# Tuning an antibody against a DUF4258 protein

The target is a DUF4258 domain-containing protein from unclassified Candidatus Omnitrophota: MVLKFEPWGDDPIFEWDEHNQEKIWIHGIRDFEAEECFENKHFVVPHPKAKSQPEKYRDRFIVRGITEGGRKLLVVVQHKAGTTVRVITAWEE

We start from this antibody Fv, numbered sequentially along each chain: VH: QVQLQQSGAELARPGASVKLSCKASGYTVTGYRMQWLKQRPGQGLEWIGAITFTFGRTKFTQKFKDKATLTADKSSTTAYMQLSSLASEDSAVYYCAREGSGDPGTDYWGQGTTLTVSS VL: QAVVTQESALTTSPGETVTLTCRSSTGAITESKEVNWVQEKPDHLFTGLIGGRNKRIPGVPARFSGSLIGDKAALIITGAQTEDEAIYFCALLINALWVFGGGTKLTVL

Backbone model:
Amino acid sequence: MVLKFEPWGDDPIFEWDEHNQEKIWIHGIRDFEAEECFENKHFVVPHPKAKSQPEKYRDRFIVRGITEGGRKLLVVVQHKAGTTVRVITAWEE
Amino acid sequence: QVQLQQSGAELARPGASVKLSCKASGYTVTGYRMQWLKQRPGQGLEWIGAITFTFGRTKFTQKFKDKATLTADKSSTTAYMQLSSLASEDSAVYYCAREGSGDPGTDYWGQGTTLTVSS
Amino acid sequence: QAVVTQESALTTSPGETVTLTCRSSTGAITESKEVNWVQEKPDHLFTGLIGGRNKRIPGVPARFSGSLIGDKAALIITGAQTEDEAIYFCALLINALWVFGGGTKLTVL
Repeated sequence: MVLKFEPWGDDPIFEWDEHNQEKIWIHGIRDFEAEECFENKHFVVPHPKAKSQPEKYRDRFIVRGITEGGRKLLVVVQHKAGTTVRVITAWEE
Repeated sequence: QVQLQQSGAELARPGASVKLSCKASGYTVTGYRMQWLKQRPGQGLEWIGAITFTFGRTKFTQKFKDKATLTADKSSTTAYMQLSSLASEDSAVYYCAREGSGDPGTDYWGQGTTLTVSS
Repeated sequence: QAVVTQESALTTSPGETVTLTCRSSTGAITESKEVNWVQEKPDHLFTGLIGGRNKRIPGVPARFSGSLIGDKAALIITGAQTEDEAIYFCALLINALWVFGGGTKLTVL
């Protein structure tokens, strides 16, 4: 079900490191493109496994949005503390 | 054709501030990031940081976080870098360069702006 | 505090194949690492050559290619030309920030 309000609020802080940046780059996606999906029109749903495996997935969400370049992305994220999100992976739909 | 036109040479005194510009043309600036780099004589390139045009999100190498301020104006397709509290080590050539999406690379560069900080 | 290391200078001759290398202090450069190569010619004329490790930027001559050799990234110039005399920088994306090498001055005699 699409969320009405996002756990990280309106202005998330993104956690990036070499690992998650390289992971989305394998799919040809830059860190700033994933961030744009949070700023443009988008939808947020709980991770499909959030109910079946809550210890791993209850803080994971899927963000479906559009980059400023017009790419449609599916972004898998982990909500950390407060407004912080970590991108786990992403790909173009 | 993609062009990045940078502002002209600057002379400044220690402690002053300067604002450099980079005018982009020949492409749609949304969907790309504008990077800024520093080159001092006899030294390699240093990546200062980058900014997006629509949302103005910035990223900086730690060394430059308190030295540089990046802004961008989508309507004029111009990115700006302000350098504050200038010192002699800020004397360098500064470049803007485009970072692409989907097929990334630093593909097009501005011609550079020379900054000289002297007493 | 990542350091990217390149040969400071290399000399080649027209028609020869020359390999420039790029090494990271943080470990081996793997297929998942983004690597860019940039050329500087006199009067600060910078142009991109290779993005994404091995993708030639449009307009770059086919003699330029990017690859991995051992734990390093490499720029290979197959059949060097006199106009290839320039300084070549590699850049690596390390901890979400771009880190440039010191540059390799290539002389073509």

Every structure and binding verdict here comes from computation, not experiment.

## The acidic patches

Our first candidate is heavy K59M + light K33R. Heavy K59 forms a salt bridge with target D31, and light K33 pairs with target E18 and E22. Under this variant, interaction with the target is predicted to be strongly disfavoured. No reliable pose emerges. Methionine cannot make a salt bridge and arginine reshapes the other charged tip, so either could be responsible.

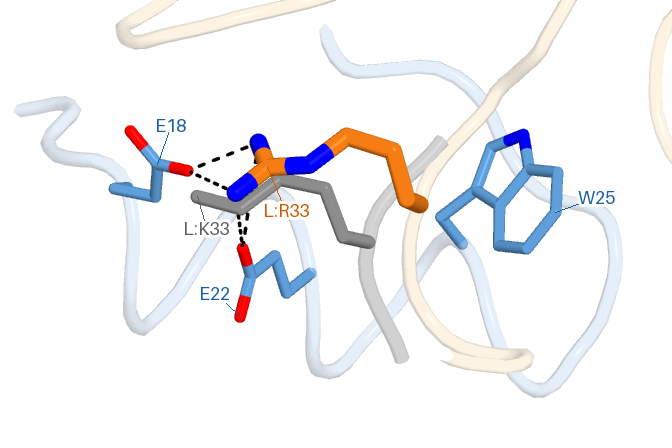
Light K33R beside target E18, E22 and W25, with the old side chain gray, the new one orange and the target's residues blue. The close-ups each come from a single predicted structure, whose polar contacts are dashed; the text follows the consensus of the predictions, so the two can differ.

Now take heavy F55N + light E34W. Heavy F55 lies against target E36, E39, N40 and E68, while light E34 rests on target W25 and pairs with R30. Introducing these mutations sharply lowers predicted affinity. Again the complex cannot be placed with confidence, perhaps because a broad ring is lost or because a bulky one replaces an acid. The starting design remains the incumbent.

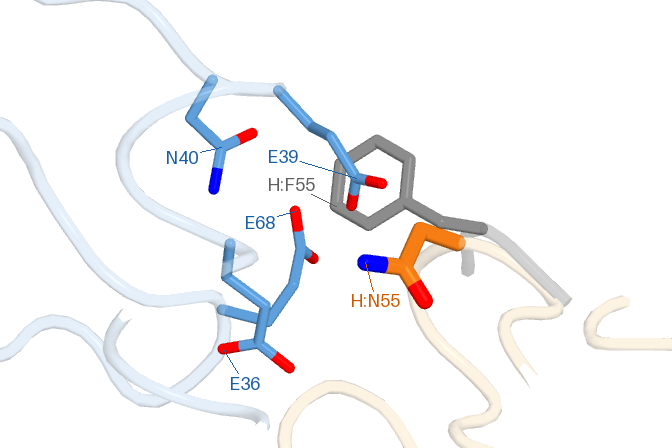
Heavy F55N, laid onto the earlier design's pose, with target E36, E39, N40 and E68.

## Around the W25 helix

Next is light R53K + A96H. Light R53, in CDR-L2, has no lasting contact, and light A96, in CDR-L3, hydrogen-bonds through its backbone to target Q21. As a result of the pair, computed affinity increases, and we have a new incumbent. The lysine lies against target W25 and hydrogen-bonds to the backbone of W25 and I26. The histidine packs against target W16, Q21 and D31, hydrogen-bonding to the latter two. Both add contacts, so we cannot assign the credit from this candidate.

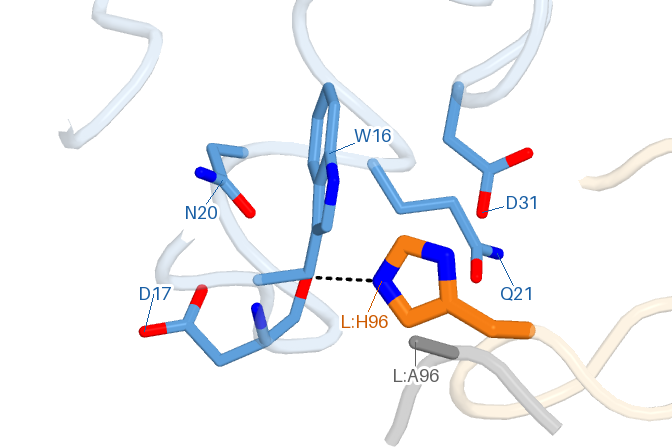
Light A96H among target W16, D17, N20, Q21 and D31.

Light S32A removes a CDR-L1 hydroxyl that hydrogen-bonds to target E22, from a residue that also rests on E22 and I26. Under this variant, the modelled interaction is essentially unaffected, and the incumbent stays. Alanine keeps the packing, although light H96 loses some contacts. The serine's hydrogen bond seems dispensable.

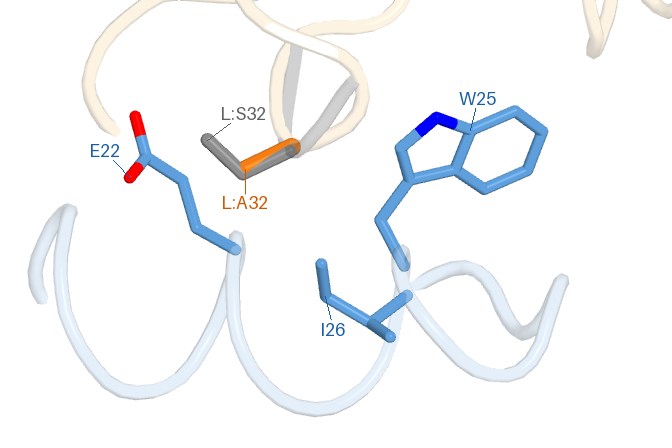
Light S32A beside target E22, W25 and I26.

Consider heavy P104K + light S32A. Heavy P104, in CDR-H3, only grazes target R30, and light S32 still bonds to target E22. Introducing the pair raises predicted affinity, and both mutations go forward. The lysine finds no stable partner, but light L93 now meets target R30 and light N95 bonds to target E18. Since S32A alone was neutral, P104K probably matters, alone or in combination. Replacing proline may let the loop settle differently, though the contacts do not establish this.

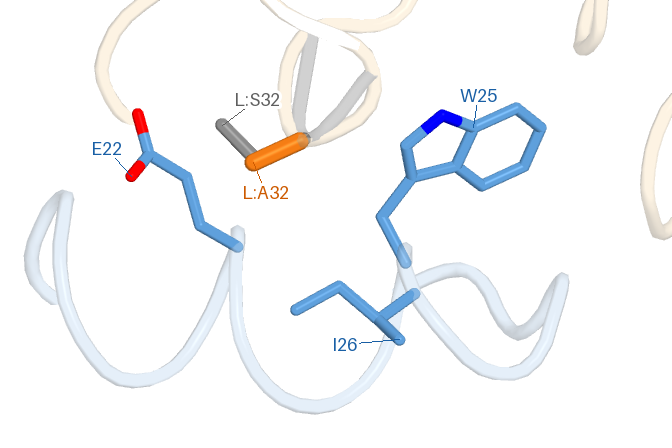
Light S32A, here accompanied by heavy P104K, with target E22, W25 and I26.

Light K53M changes the lysine that lies against target W25 and bonds to its backbone. As a result, computed affinity falls steeply. Methionine makes no lasting contact, and heavy G102 loses its backbone bond to target E33. Methionine has similar reach but no amino group to offer a backbone carbonyl. The original arginine also failed to engage, which suggests that lysine's shape matters along with its charge.

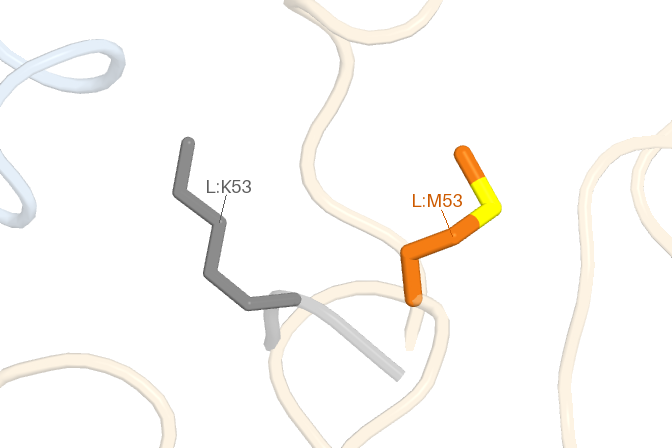
Light K53M, with the old binder laid onto the new pose and no target residue close enough to draw.

## The third loops of both chains

In heavy E99R + G102A, we change a glutamate that pairs with target R30 and a glycine whose backbone bonds to target E33. Under this variant, binding is expected to be strongly disfavoured. There is no trustworthy pose to inspect. An arginine facing target R30 should be repelled, and even a methyl group may crowd the glycine's site, but we cannot separate these effects.

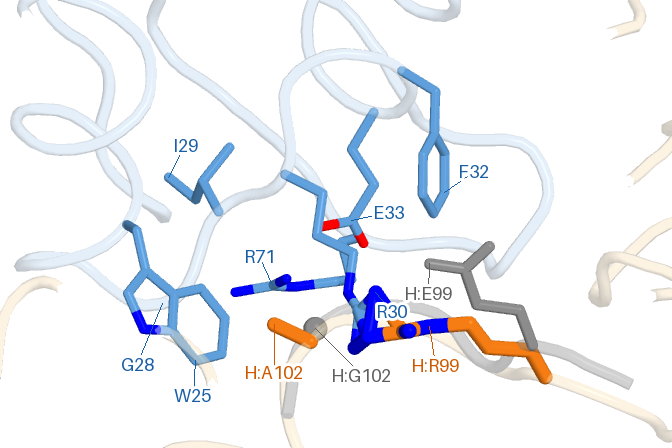
Heavy E99R + G102A near target W25, R30, F32, E33 and R71.

Light H96A restores the original residue where histidine now packs against target W16 and D31 and makes a backbone bond to Q21. Introducing it raises modelled affinity, and this candidate becomes the incumbent. Alanine still touches target W16 and D31, while neighbouring light N95 settles against target D17 and bonds to the backbone of E18. A small side chain apparently suffices and may give its neighbour room. This also points to light R53K as the source of the earlier gain, although the background has since changed.

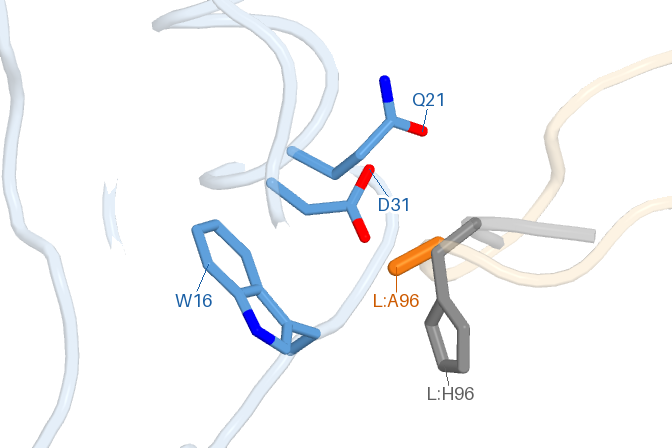
Light H96A with target W16, Q21 and D31.

Heavy G102L + D103T alters the glycine bonded to target E33 and the adjacent aspartate, which rests on target W25. As a result, predicted affinity decreases sharply. No convincing pose is found. A large side chain followed by a branched one could distort CDR-H3, though either mutation might be enough.

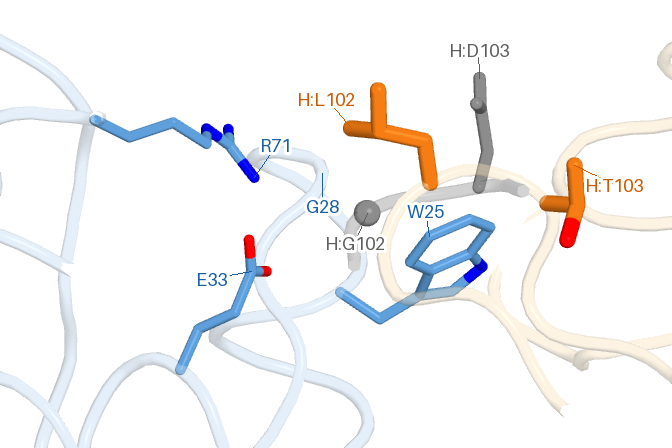
Heavy G102L + D103T near target W25, G28, E33 and R71.

## The E68 loop and the W25 ring

We turn to heavy T54I + light E31Y. Heavy T54, in CDR-H2, packs against and hydrogen-bonds to target E68, while light E31 merely brushes target W25. Under this variant, the computed interaction is heavily disfavoured. Isoleucine still packs against target E68 and bonds to it through the backbone, and tyrosine remains at the edge of target W25. Losing a hydroxyl beside an acid may hurt, but neighbouring residues gain contacts, so the size of the drop is unexplained.

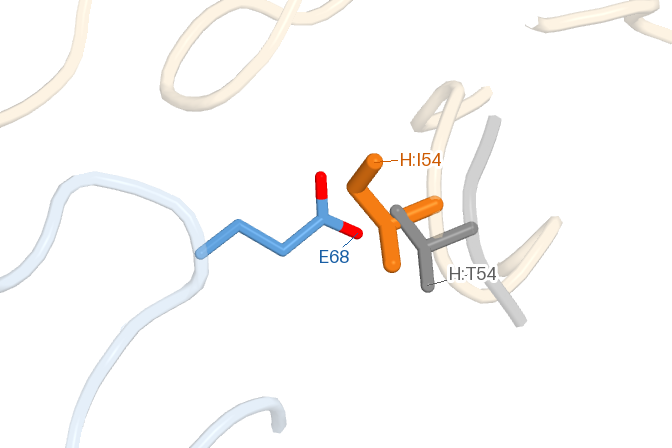
Heavy T54I beside target E68.

The next candidate is heavy G31D + light E34T. Heavy G31, in CDR-H1, skims target E68 and G69, and light E34 touches target W25 and pairs with R30. Introducing these mutations greatly lowers expected affinity. Threonine packs against and hydrogen-bonds to target W25 but gives up R30, and heavy D103 also loses touch with W25. The new aspartate sits near target E68. Repulsion there and threonine's shorter reach are both plausible causes.

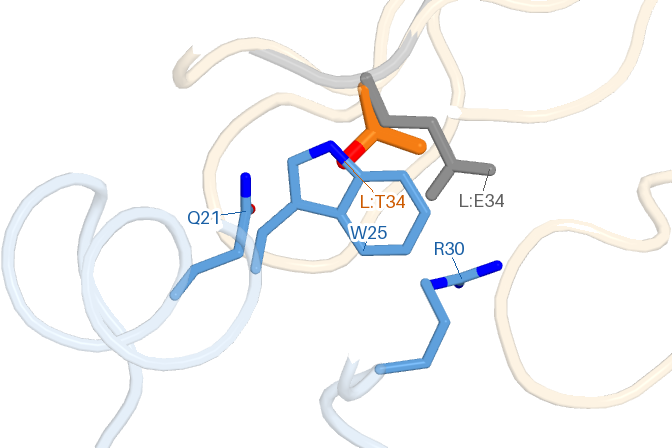
Light E34T with target Q21, W25 and R30.

Heavy D103I, on its own, replaces the aspartate resting on target W25. As a result, modelled affinity drops a long way. Isoleucine only grazes target W25 and G28, and farther off, heavy R57 and K59 lose contacts with target E35. A hydrophobic residue might seem a natural partner for tryptophan, but this branched one probably disturbs how the loop sits.

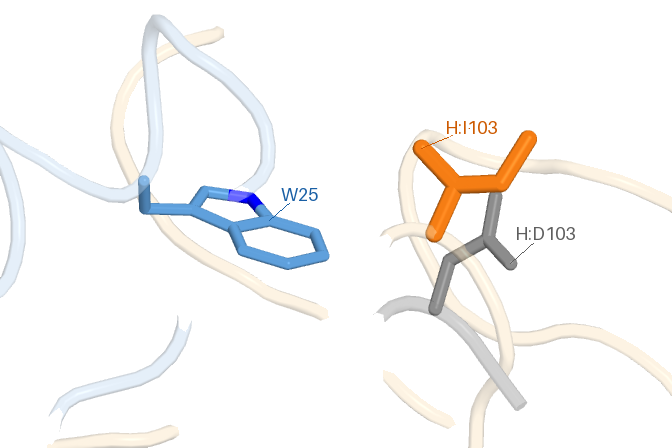
Heavy D103I beside target W25.

Now consider heavy R33Y + G102S. Heavy R33 lies on target F32, close to the like charge of R30, and heavy G102 makes its backbone bond to target E33. Under this variant, interaction is predicted to be strongly disfavoured. No dependable pose appears, so any relief of charge repulsion evidently fails to compensate for the other effects of the pair.

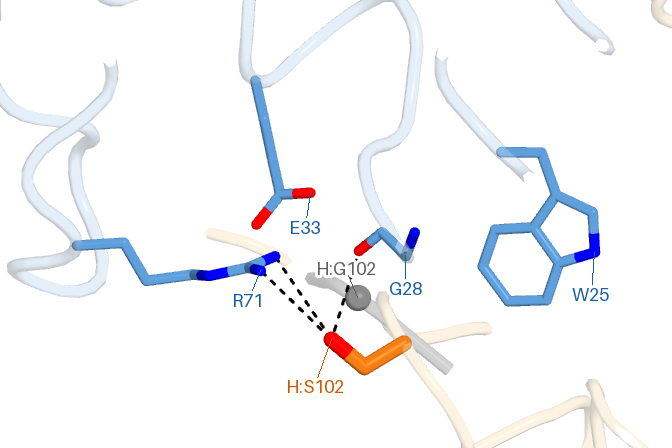
Heavy G102S, from the candidate with heavy R33Y, near target W25, G28, E33 and R71.

Heavy G31S + G102S puts serine in place of the glycines near target E68 and bonded to target E33. Introducing them lowers computed affinity. Heavy S31 hardly meets target E68. Heavy S102 brushes several residues but loses the bond to target E33, and heavy D103 leaves target W25. Every candidate that replaces heavy G102 has fared worse, suggesting that the loop needs glycine's flexibility or small size, though each carried a second mutation.

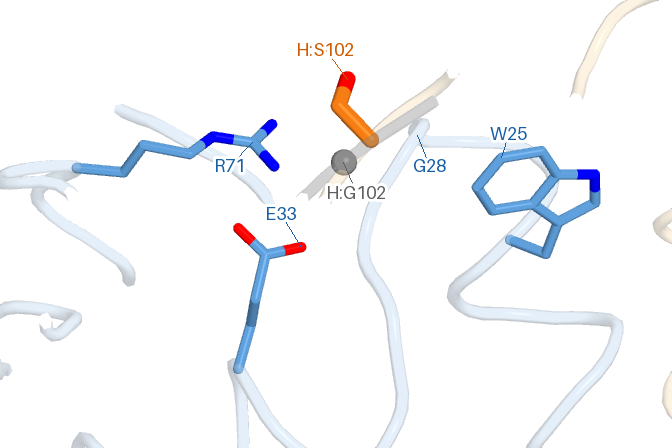
Heavy G102S, from the candidate with heavy G31S, near target W25, G28, E33 and R71.

## Light CDR-L3 and its neighbours

Light N95L replaces an asparagine that rests on target D17 and hydrogen-bonds to the backbone of E18. As a result, predicted affinity decreases. Leucine packs against both residues, and the loop gains backbone bonds to target Q21, but the bond to E18 is gone. A nonpolar side chain seems a poor match for this acidic spot.

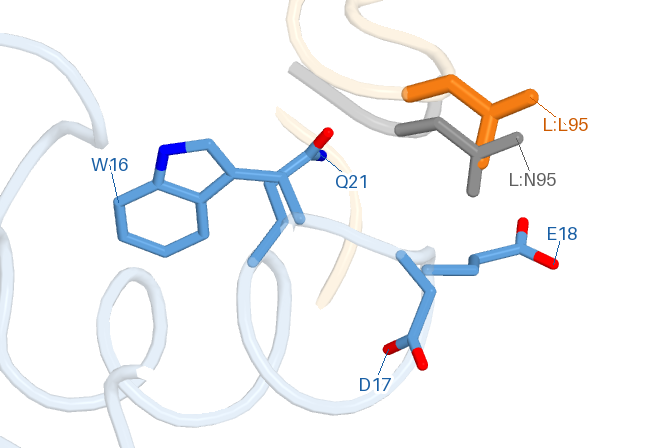
Light N95L with target W16, D17, E18 and Q21.

Light N95D puts an acid in place of that same amide beside target D17 and E18. Under this variant, the modelled interaction is disfavoured. Aspartate keeps a bond to the backbone of target E18, but it loses the packing on D17 and brings a negative charge close to E18. Together, the two substitutions suggest that this site prefers a polar, uncharged residue.

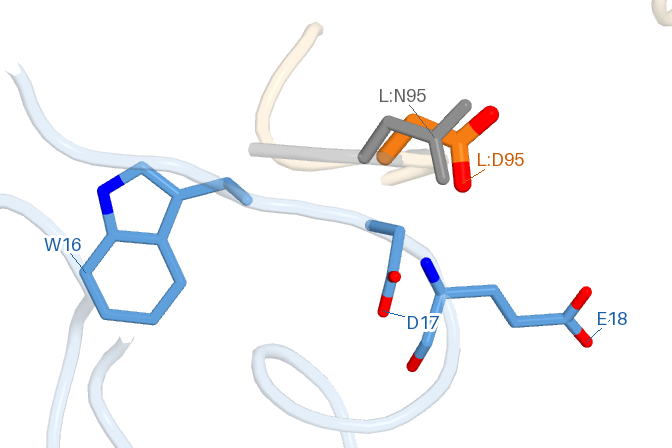
Light N95D with target W16, D17 and E18.

In light E34L + L93Q, we change the glutamate that touches target W25 and pairs with R30, and the leucine lying against target Q21 and R30. Introducing the pair keeps predicted affinity about level, so the incumbent stands. Light L34 packs against target W25 and R30, while light Q93 hydrogen-bonds to target Q21 and D31. The salt bridge can evidently be given up in this setting, perhaps because new packing and hydrogen bonds offset it.

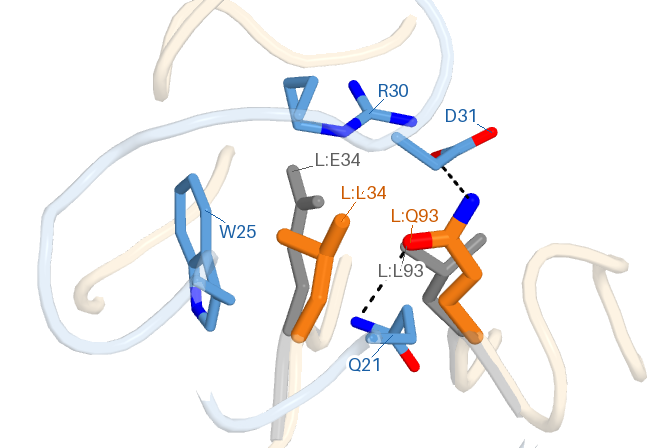
Light E34L + L93Q with target Q21, W25, R30 and D31.

## The whole interface

The best design carries heavy P104K and light S32A + R53K, with light A96 restored. It has a confidently modelled interface and is predicted to bind far better than the start: VH: QVQLQQSGAELARPGASVKLSCKASGYTVTGYRMQWLKQRPGQGLEWIGAITFTFGRTKFTQKFKDKATLTADKSSTTAYMQLSSLASEDSAVYYCAREGSGDKGTDYWGQGTTLTVSS VL: QAVVTQESALTTSPGETVTLTCRSSTGAITEAKEVNWVQEKPDHLFTGLIGGKNKRIPGVPARFSGSLIGDKAALIITGAQTEDEAIYFCALLINALWVFGGGTKLTVL

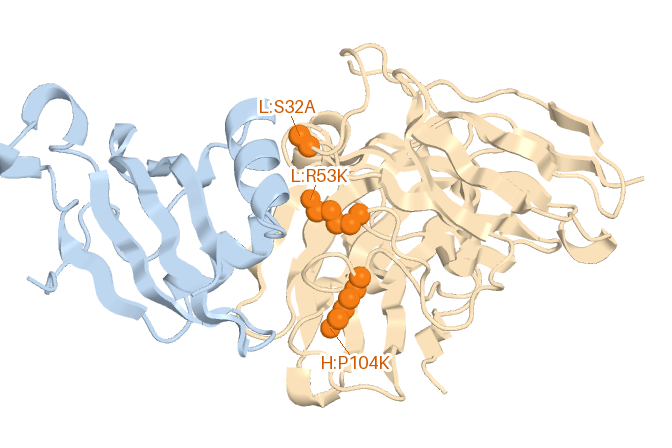
The final complex, with the target pale blue, the binder pale orange and the side chains that differ from the start as orange spheres.

So what does this target want? The predictions favour positive side chains facing its acidic helices: light K33 at target E18 and E22, heavy K59 at target D31 and E35, and heavy R57 at target E39. Target R30 pairs with heavy E99 and light E34, although the latter can become leucine when light L93 becomes glutamine. Heavy R33 covers target F32, heavy F55 lies against target E39, and heavy T54 bonds to target E68. These roles rest on modelled contacts and, at most, paired mutations.

The clearest preferences come from single mutations. The predictions favour lysine at light 53 to engage target W25 and its backbone, aspartate over isoleucine at heavy 103, a neutral amide at light 95, and alanine over histidine at light 96. Light 32 accepts alanine or serine. Less directly, they favour lysine over proline at heavy 104 and glycine at heavy 102.

They argue against placing acids beside the target's acids, removing the charge at light 53, and adding bulk around heavy 102 and 103. Even new contacts can accompany a lower predicted affinity, so judge each mutation by how the whole interface responds.